The target is an ANTAR domain-containing protein from Mycobacteriaceae.

Target sequence: MFHRSAGGRMRAEGVPPLDGRRALDLAEGILIGLRRCSVQQAFDELVTVARRHKVTVLAVASALVELATDAPAVPGHGLEVRAAVQVEWGQLLRSGGVPRLAAG

Starting minibinder sequence: SMTPEELVEEAVDDLFELFGEKPDERVRRKAEEGARKVIEDFKKQGKAGELNVNTVMFHLSPRFFPLVKELKKELAAQ

Structure prediction before any mutation:
Amino acid sequence: MFHRSAGGRMRAEGVPPLDGRRALDLAEGILIGLRRCSVQQAFDELVTVARRHKVTVLAVASALVELATDAPAVPGHGLEVRAAVQVEWGQLLRSGGVPRLAAG
Amino acid sequence: SMTPEELVEEAVDDLFELFGEKPDERVRRKAEEGARKVIEDFKKQGKAGELNVNTVMFHLSPRFFPLVKELKKELAAQ
């Protein structure tokens, strides 16, 4: 039995987890891209979702980034937040957003 | 509608809660100072109508992260 987290063995040790500020910035960027909203509106939405599900805004932001990037699940206690993010943004992410090529 | 004092207090309370940080009086005082500056800056720019708990919290959060990081560093040294 390994003492390391499942799925995050050696590669998890070589890559530090997202700090809260980076996760928040990335999550805001994802929402801006999907909704064509302001940075303030993206922040407001993250806060609203965090309040609705009684989780921290940093956990919501991290889970949104994971969902949007198709990142492997980090072992531990993120299941509730991941479920919340899937409920809130799963369909938005699947329906696509702005054309990626138009960003050029 | 909220007074400036109510905005400061609630925005700082929400920062601790939503960012999952335990209350600390040194961090609170500095966050409140920052919140007052955000409010004053909005008023000087003629943007007082945009002030609410979320806008104050949004503009305060970049200052909040370094304050918490410094506090955690100090606590780890105990």
């Amino acid at each position: 039995m390994f003492h390391r987290s499942a799925g995050g063995r050696m590669r998890a040790e070589g890559v530090p987890p997202l700090d809260g500020r980076r996760a928040l910035d990335l999550a805001e960027g994802i929402l801006i891209g999907l909704r064509r909203c302001s940075v303030q509106q993206a922040f407001d939405e993250l806060v609203t979702v965090a309040r609705r599900h009684k989780v921290t805004v940093l956990a919501v932001a991290s889970a949104l980034v994971e969902l949007a990037t198709d990142a492997p699940a980090v072992p531990g206690h993120g299941l509730e937040v991941r479920a919340a993010v899937q409920v809130e943004w799963g369909q938005l992410l699947r329906s696509g957003g702005v054309p990626r090529l138009a960003a050029g | 509608s909220m007074t400036p004092e109510e905005l400061v207090e609630e925005a700082v309370d929400d920062l601790f809660e939503l960012f999952g940080e335990k209350p600390d009086e040194r961090v609170r005082r500095k966050a409140e100072e920052g919140a007052r500056k955000v409010i004053e800056d909005f008023k000087k720019q003629g943007k007082a109508g945009e002030l609410n708990v979320n806008t104050v919290m949004f503009h305060l959060s970049p200052r909040f992260f370094p304050l918490v990081k410094e506090l955690k560093k100090e606590l780890a040294a105990q």

Every structure and binding outcome here comes from computation, and none has been measured.

Against the starting design, which serves as the current lead, Leu18Phe + Met57Trp is predicted to give a far poorer binder. In the lead, Leu18 on helix 1 rests against the target's Arg51 and makes a backbone hydrogen bond to its Val57, while Met57 on helix 3 lies against target Phe43 and Val47. The candidate cannot be placed reliably, so crowding by the larger rings is only an inference.

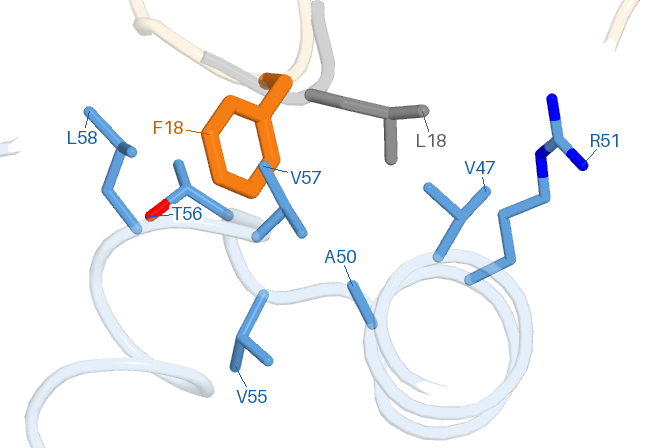
Leu18Phe overlaid on the earlier pose near target Val47, Arg51 and Val57, with the old side chain gray, the new one orange and target residues blue. The close-ups each come from a single predicted structure, whose polar contacts are dashed; the description keeps to bonds found in a majority of the models.

Asp14Trp + Phe58Val presumably makes the binder much inferior to the current lead. Asp14 on helix 1 forms a salt bridge with target Arg51, and Phe58 on helix 3 covers target Val39, Gln40 and Phe43. No dependable complex emerges. Losing the negative charge or shrinking the nonpolar surface could each be responsible.

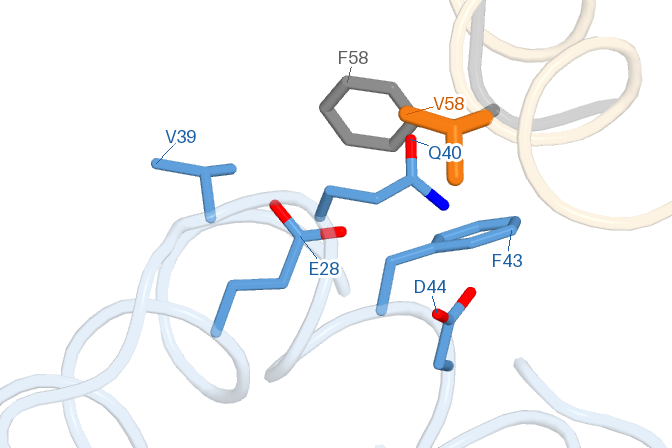
Phe58Val overlaid on the earlier pose beside target Val39, Gln40 and Phe43.

Leu18Arg + Phe58Ala brings a large predicted loss in complex formation, and again the binding mode is uncertain. Arginine at binder position 18 would put a positive charge beside target Arg51, while alanine would remove the ring that meets target Phe43. Both are plausible penalties, and this candidate cannot separate them.

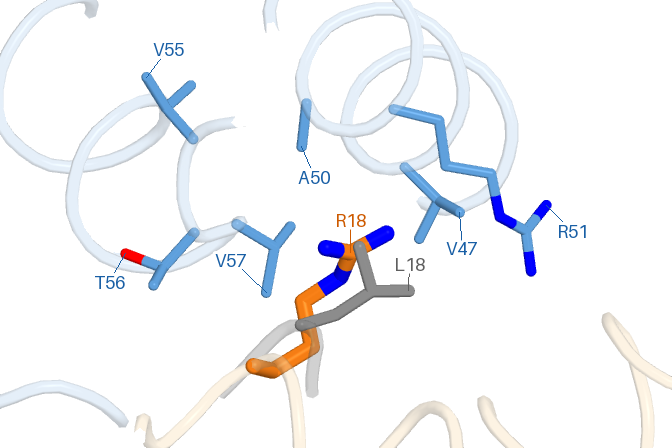
Leu18Arg overlaid on the earlier pose near target Ala50, Arg51 and Val57.

With Phe58Trp + Phe65His, predicted binding drops sharply. Trp58 keeps the same target partners, and binder Leu18 adds contact with target Val57. The clearer change is at binder position 65 on helix 3, where phenylalanine nestles among target Gly20, Arg21, Leu24 and Leu58. Histidine loses Leu24 and only grazes the others, suggesting that a smaller, polar ring suits this patch poorly.

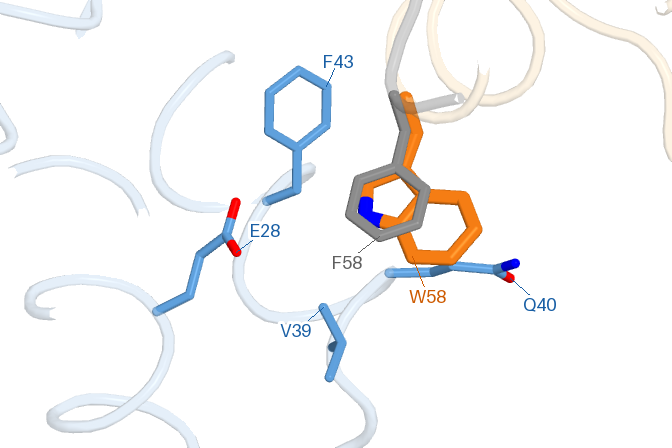
Phe58Trp beside target Val39, Gln40 and Phe43.

Introduced into the current lead, Leu18Met + Phe19Trp is a major setback for predicted binding. Met18 keeps leucine's contacts and also reaches target Ala50 and Val57. Trp19 on helix 1 meets target Leu24, Val57 and Leu58, just as phenylalanine does. Binder Asn54, however, loses its hydrogen bond to target Arg51. The reshaped side chains may disturb the fit, though the contacts hardly explain so large a drop.

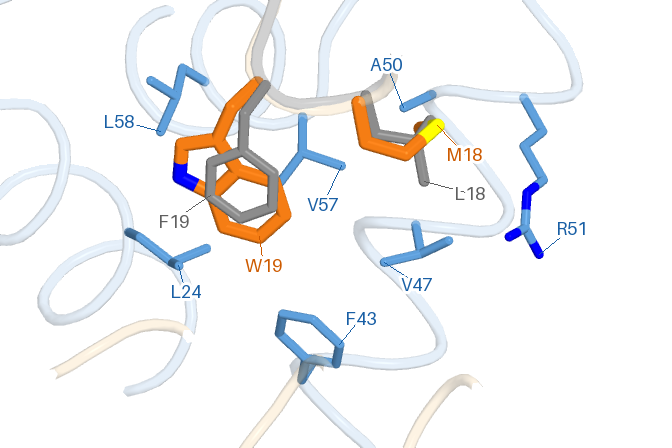
Leu18Met + Phe19Trp among target Leu24, Ala50, Arg51, Val57 and Leu58.

Against the current lead, Glu17Ile + Ser61Thr is predicted to give a better binder. On helix 1, Ile17 only brushes target Thr56, as glutamate does. On helix 3, Ser61 has no lasting contact, whereas Thr61 lightly touches target Leu24 and Phe43. Binder Leu18 also gains target Val47. Threonine's extra methyl may help fill a nonpolar gap, but neither substitution can be credited alone. Both carry forward in the new lead.

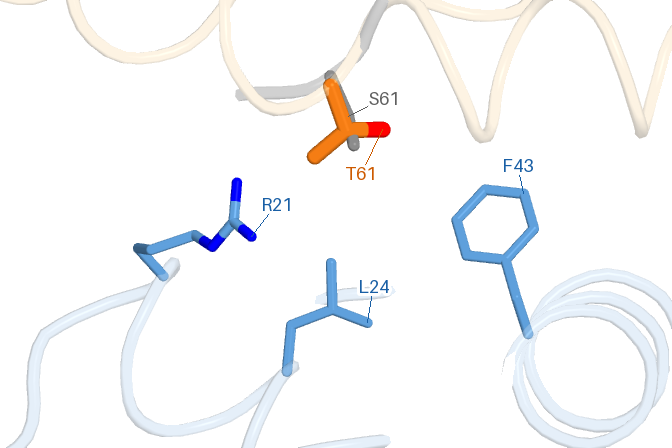
Ser61Thr near target Arg21, Leu24 and Phe43.

Asp14Tyr + Phe19Leu presumably leaves the binder far inferior to the current lead. Its position on the target cannot be modelled with confidence. Tyrosine cannot replace the salt bridge to target Arg51, and leucine offers less surface to target Leu24, Val57 and Leu58, so the candidate may undermine both kinds of attraction on helix 1.

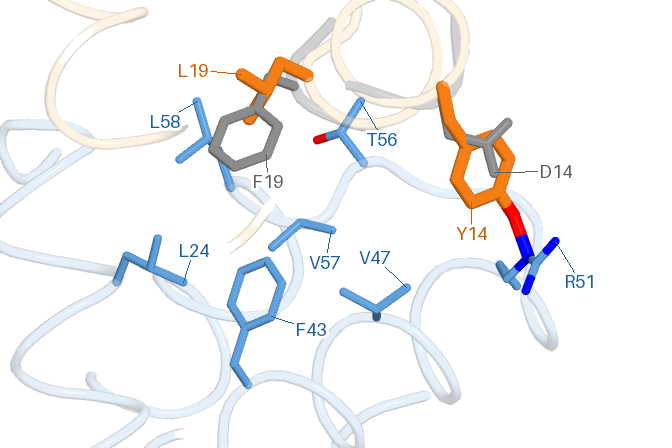
Asp14Tyr + Phe19Leu near target Leu24, Arg51, Val57 and Leu58.

For Pro66Asp + Lys69Glu, the predicted consequence is a gain in complex formation. Neither original residue on helix 3 holds a steady contact, but both new carboxylates form salt bridges with target Arg21. Replacing lysine also removes a like charge near that arginine. This pairing probably outweighs the lost contact between binder Leu18 and target Val47. The candidate becomes the current lead, keeping Ile17 and Thr61.

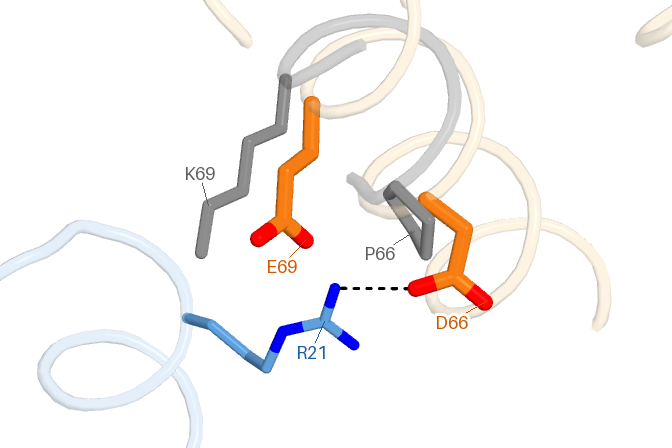
Pro66Asp + Lys69Glu beside target Arg21.

With Leu18Ile + Phe19Leu, predicted binding goes down. Ile18 keeps its packing and backbone bond with target Val57 but trades Arg51 for Val47 and Ala50. Leu19 retains only target Leu58, giving up Leu24 and Val57. On helix 3, Met57 loses target Val47, Phe65 loses Gly20, and Glu69 loses its bridge to Arg21. Keeping these positions hydrophobic is apparently insufficient when their shapes change.

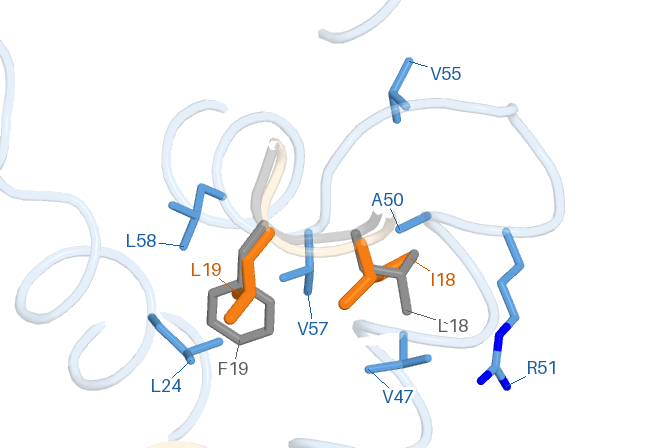
Leu18Ile + Phe19Leu among target Leu24, Val47, Ala50, Val57 and Leu58.

Asp13Glu + Glu32Leu is a roughly neutral change for predicted binding. Binder positions 13 on helix 1 and 32 on helix 2 make no sustained target contact before or after, which probably explains why even the loss of a charge is tolerated. The current lead stays.

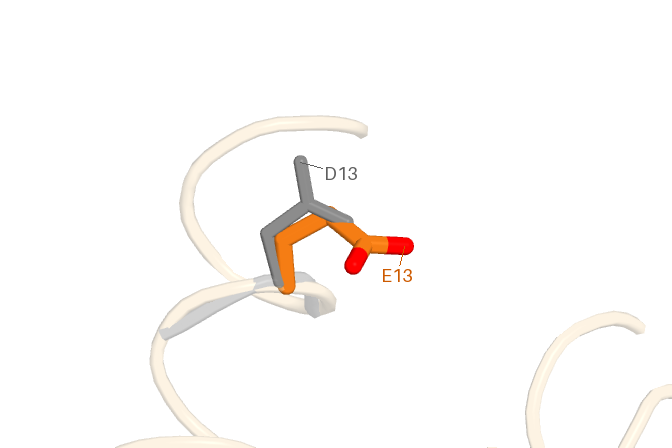
Asp13Glu, with no target residue near enough to be drawn.

Against the current lead, Ile17Glu + Glu69Pro is predicted to give a much poorer binder. The restored Glu17 skims target Thr56 just as isoleucine does, but Pro69 abandons the salt bridge to target Arg21. Proline also lacks the backbone NH needed for helical hydrogen bonding and may distort helix 3. Position 69 is the more obvious suspect, although the reversion at 17 could contribute.

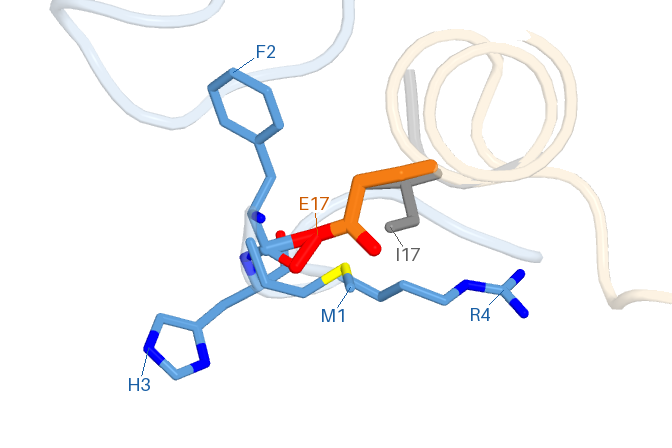
Ile17Glu near target Met1, Phe2, His3 and Arg4, with the old binder overlaid on the new pose.

Arg28Ala + Met57Leu presumably leaves the binder on par with the current lead. Binder position 28 on helix 2 has no stable target contact either way. Leu57 keeps target Phe43 and lets go of Val47, which binder Leu18 picks up. That exchange may explain why leucine is an acceptable stand-in for methionine. Neither substitution is adopted.

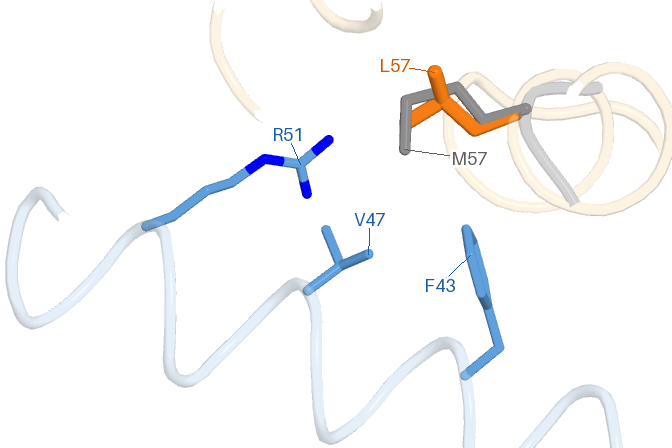
Met57Leu beside target Phe43, Val47 and Arg51.

Lys22Glu + Arg26Lys makes essentially no difference to predicted complex formation. Binder residue 22 lies in a loop and residue 26 on helix 2, and neither engages the target steadily in either form. Binder Leu18 gains target Val47 and binder Thr55 gains target Gln40, with no evident benefit. The current lead is retained.

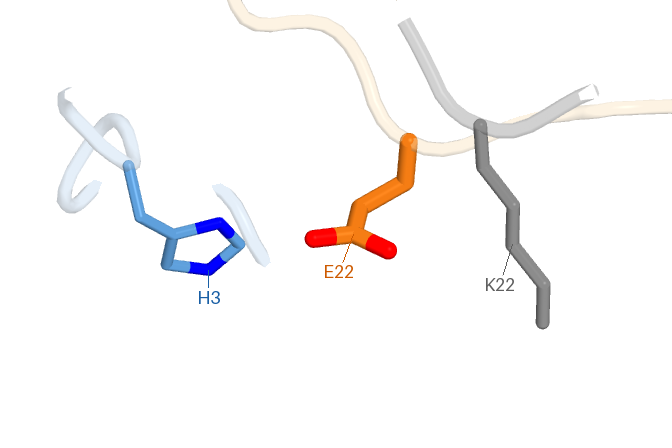
Lys22Glu near target His3.

With Leu18Tyr + Met57Ile, predicted binding falls steeply. Tyr18 keeps leucine's contacts, adds target Val47 and hydrogen-bonds to target Arg51, while binder Thr55 gains target Gln40. Yet binder Asn54 loses its own bond to Arg51, and binder Phe65 loses target Gly20. Ile57 keeps only target Phe43, as leucine does at that position, so suspicion falls on the bulky tyrosine or on isoleucine's branching close to the helix backbone. New contacts need not mean a better fit.

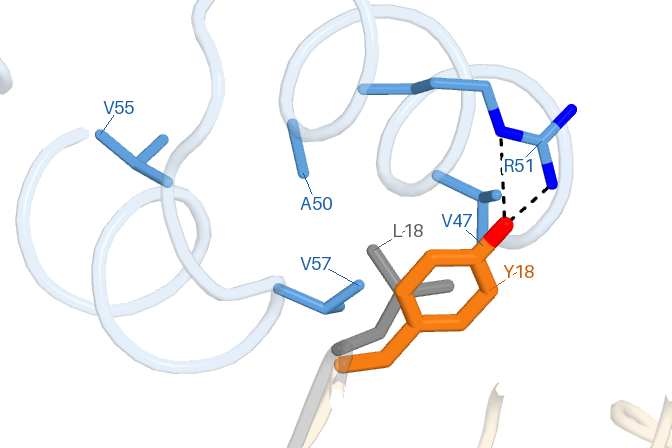
Leu18Tyr beside target Val47, Arg51 and Val57.

Introduced into the current lead, Gly49Glu + Asp66Pro is a severe setback for predicted binding. Binder position 49, in a loop, has no steady contact with either side chain. Pro66 merely grazes target Arg21, and binder Glu69 loses its salt bridge too. Binder Thr55 gains target Gln40, apparently to little effect. Asp66 may help hold the arginine where Glu69 can reach it, though replacing a loop glycine could carry its own cost.

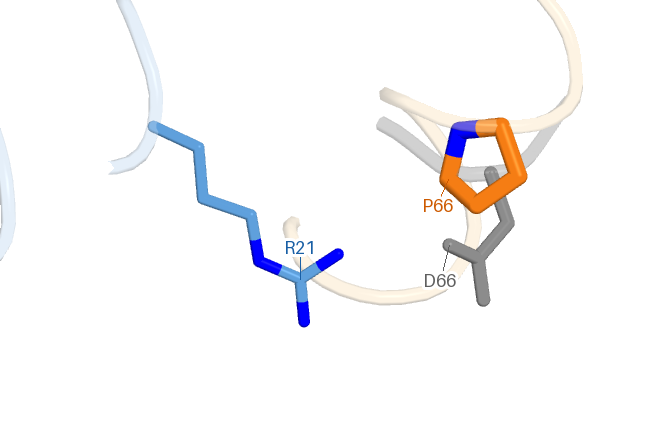
Asp66Pro beside target Arg21.

Against the current lead, Asn54Ser + Phe65Glu is predicted to give a far poorer binder. On helix 3, Ser54 hydrogen-bonds to target Asp44 instead of Arg51. Glu65 lies against target Arg21 and forms a salt bridge with it, but gives up Gly20, Leu24 and Leu58. Binder Glu69 loses its bridge, while binder Leu18 gains target Val47. Together with the histidine candidate, this suggests that position 65 needs nonpolar bulk more than a charge.

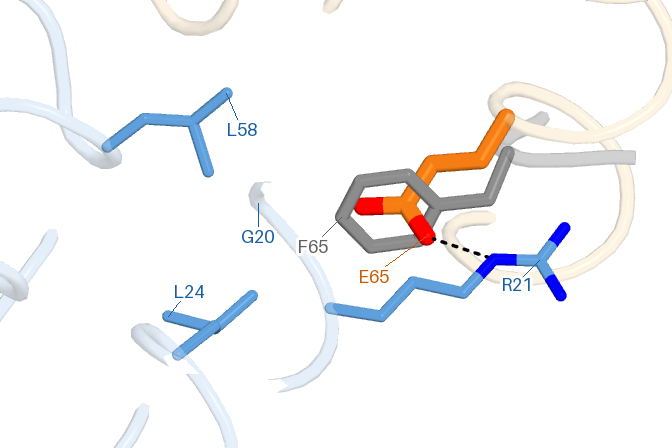
Phe65Glu among target Gly20, Arg21, Leu24 and Leu58.

Asp14Leu + Phe19Asn presumably makes the binder greatly inferior to the current lead. Leu14 has only a glancing contact with target Arg51 in place of the salt bridge. Small, polar Asn19 keeps target Leu58 but loses Leu24 and Val57. Binder Asn54 also loses its bond to target Arg51, and binder Phe65 its contact with target Gly20, so the loosening seems to reach both helices.

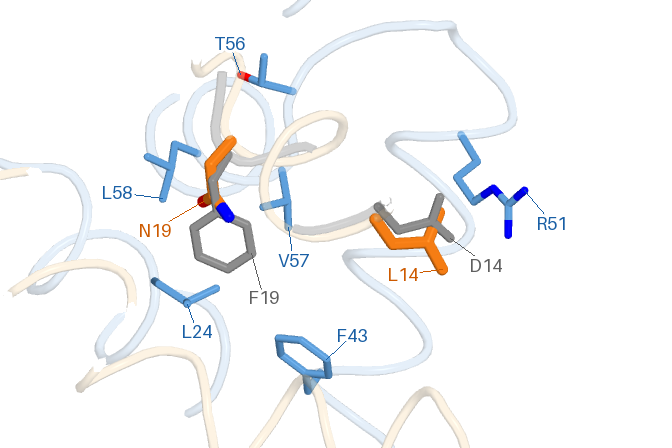
Asp14Leu + Phe19Asn near target Leu24, Arg51, Val57 and Leu58.

Pro62Lys + Glu69Leu brings a large predicted loss in complex formation. Where Pro62 on helix 3 just brushes target Arg21, lysine forms salt bridges with target Asp25 and Glu28, and binder Thr61 settles against target Phe43. Leu69, however, loses the bridge to Arg21. Since leucine is comfortable in helices, the similar outcome with proline there points to the missing charge as a shared cause, though neither candidate isolates it.

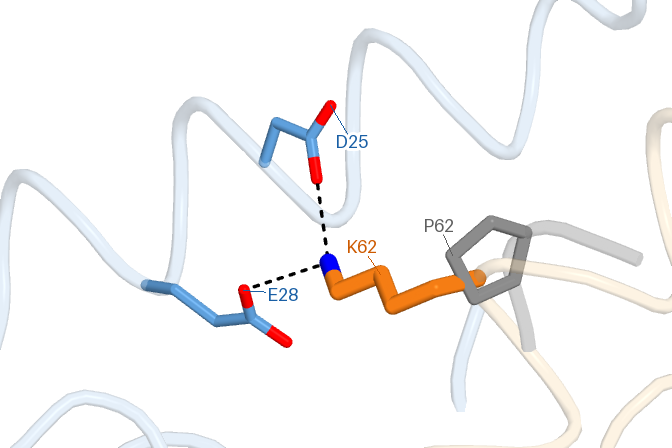
Pro62Lys beside target Asp25 and Glu28, with the old binder overlaid on the new pose.

With Asn54Gln + Phe58Trp, predicted binding goes down. The longer Gln54 exchanges the hydrogen bond to target Arg51 for one to Asp44 and leans against target Val47, which binder Met57 no longer contacts. Trp58 again keeps target Val39, Gln40 and Phe43. As with serine at position 54, a bond to Asp44 seems an inadequate replacement, although the larger ring may share the blame.

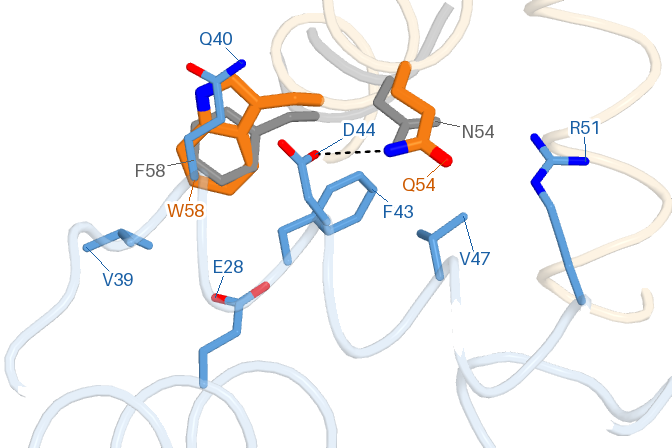
Asn54Gln + Phe58Trp among target Val39, Gln40, Phe43, Asp44, Val47 and Arg51.

The best design overall carries Glu17Ile + Ser61Thr + Pro66Asp + Lys69Glu. It is predicted to bind far better than the starting design, and its interface is modelled with confidence.

Final minibinder sequence: SMTPEELVEEAVDDLFILFGEKPDERVRRKAEEGARKVIEDFKKQGKAGELNVNTVMFHLTPRFFDLVEELKKELAAQ

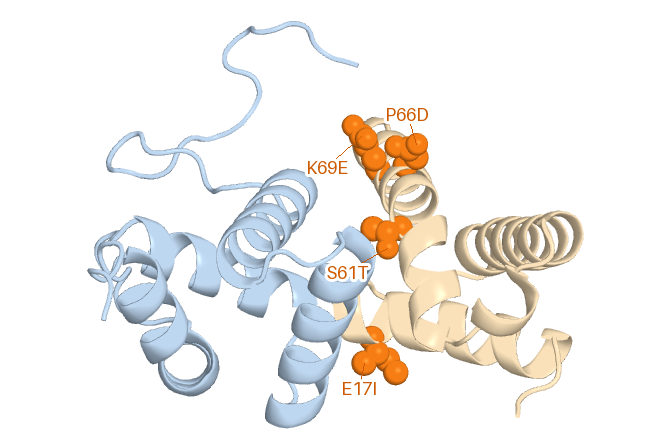
The final complex, with the target pale blue, the binder pale orange and the side chains that differ from the start as orange spheres.

The predictions favor a binder that covers this target's nonpolar surface with closely fitting side chains from helices 1 and 3. Binder Phe19 and Phe65 share target Leu24 and Leu58, while Phe58 covers target Val39, Gln40 and Phe43. Binder Leu18 lies against target Arg51 and Val57 and makes a backbone bond to the latter. Binder position 57 suits methionine or leucine against target Phe43. Ile17 and Thr61 are favored as a pair despite their light contacts.

Around that core, the predictions favor partners for the target's arginines: binder Asp14 and Asn54 for Arg51, and binder Asp66 and Glu69 for Arg21. Binder positions 13, 22, 26, 28 and 32 tolerate the substitutions tried. Because all substitutions come in pairs, individual preferences remain inferences. The pattern nevertheless argues against resizing the phenylalanines or making them polar, replacing Leu18, removing the acids that face the arginines, or trading an established contact for a new polar bond.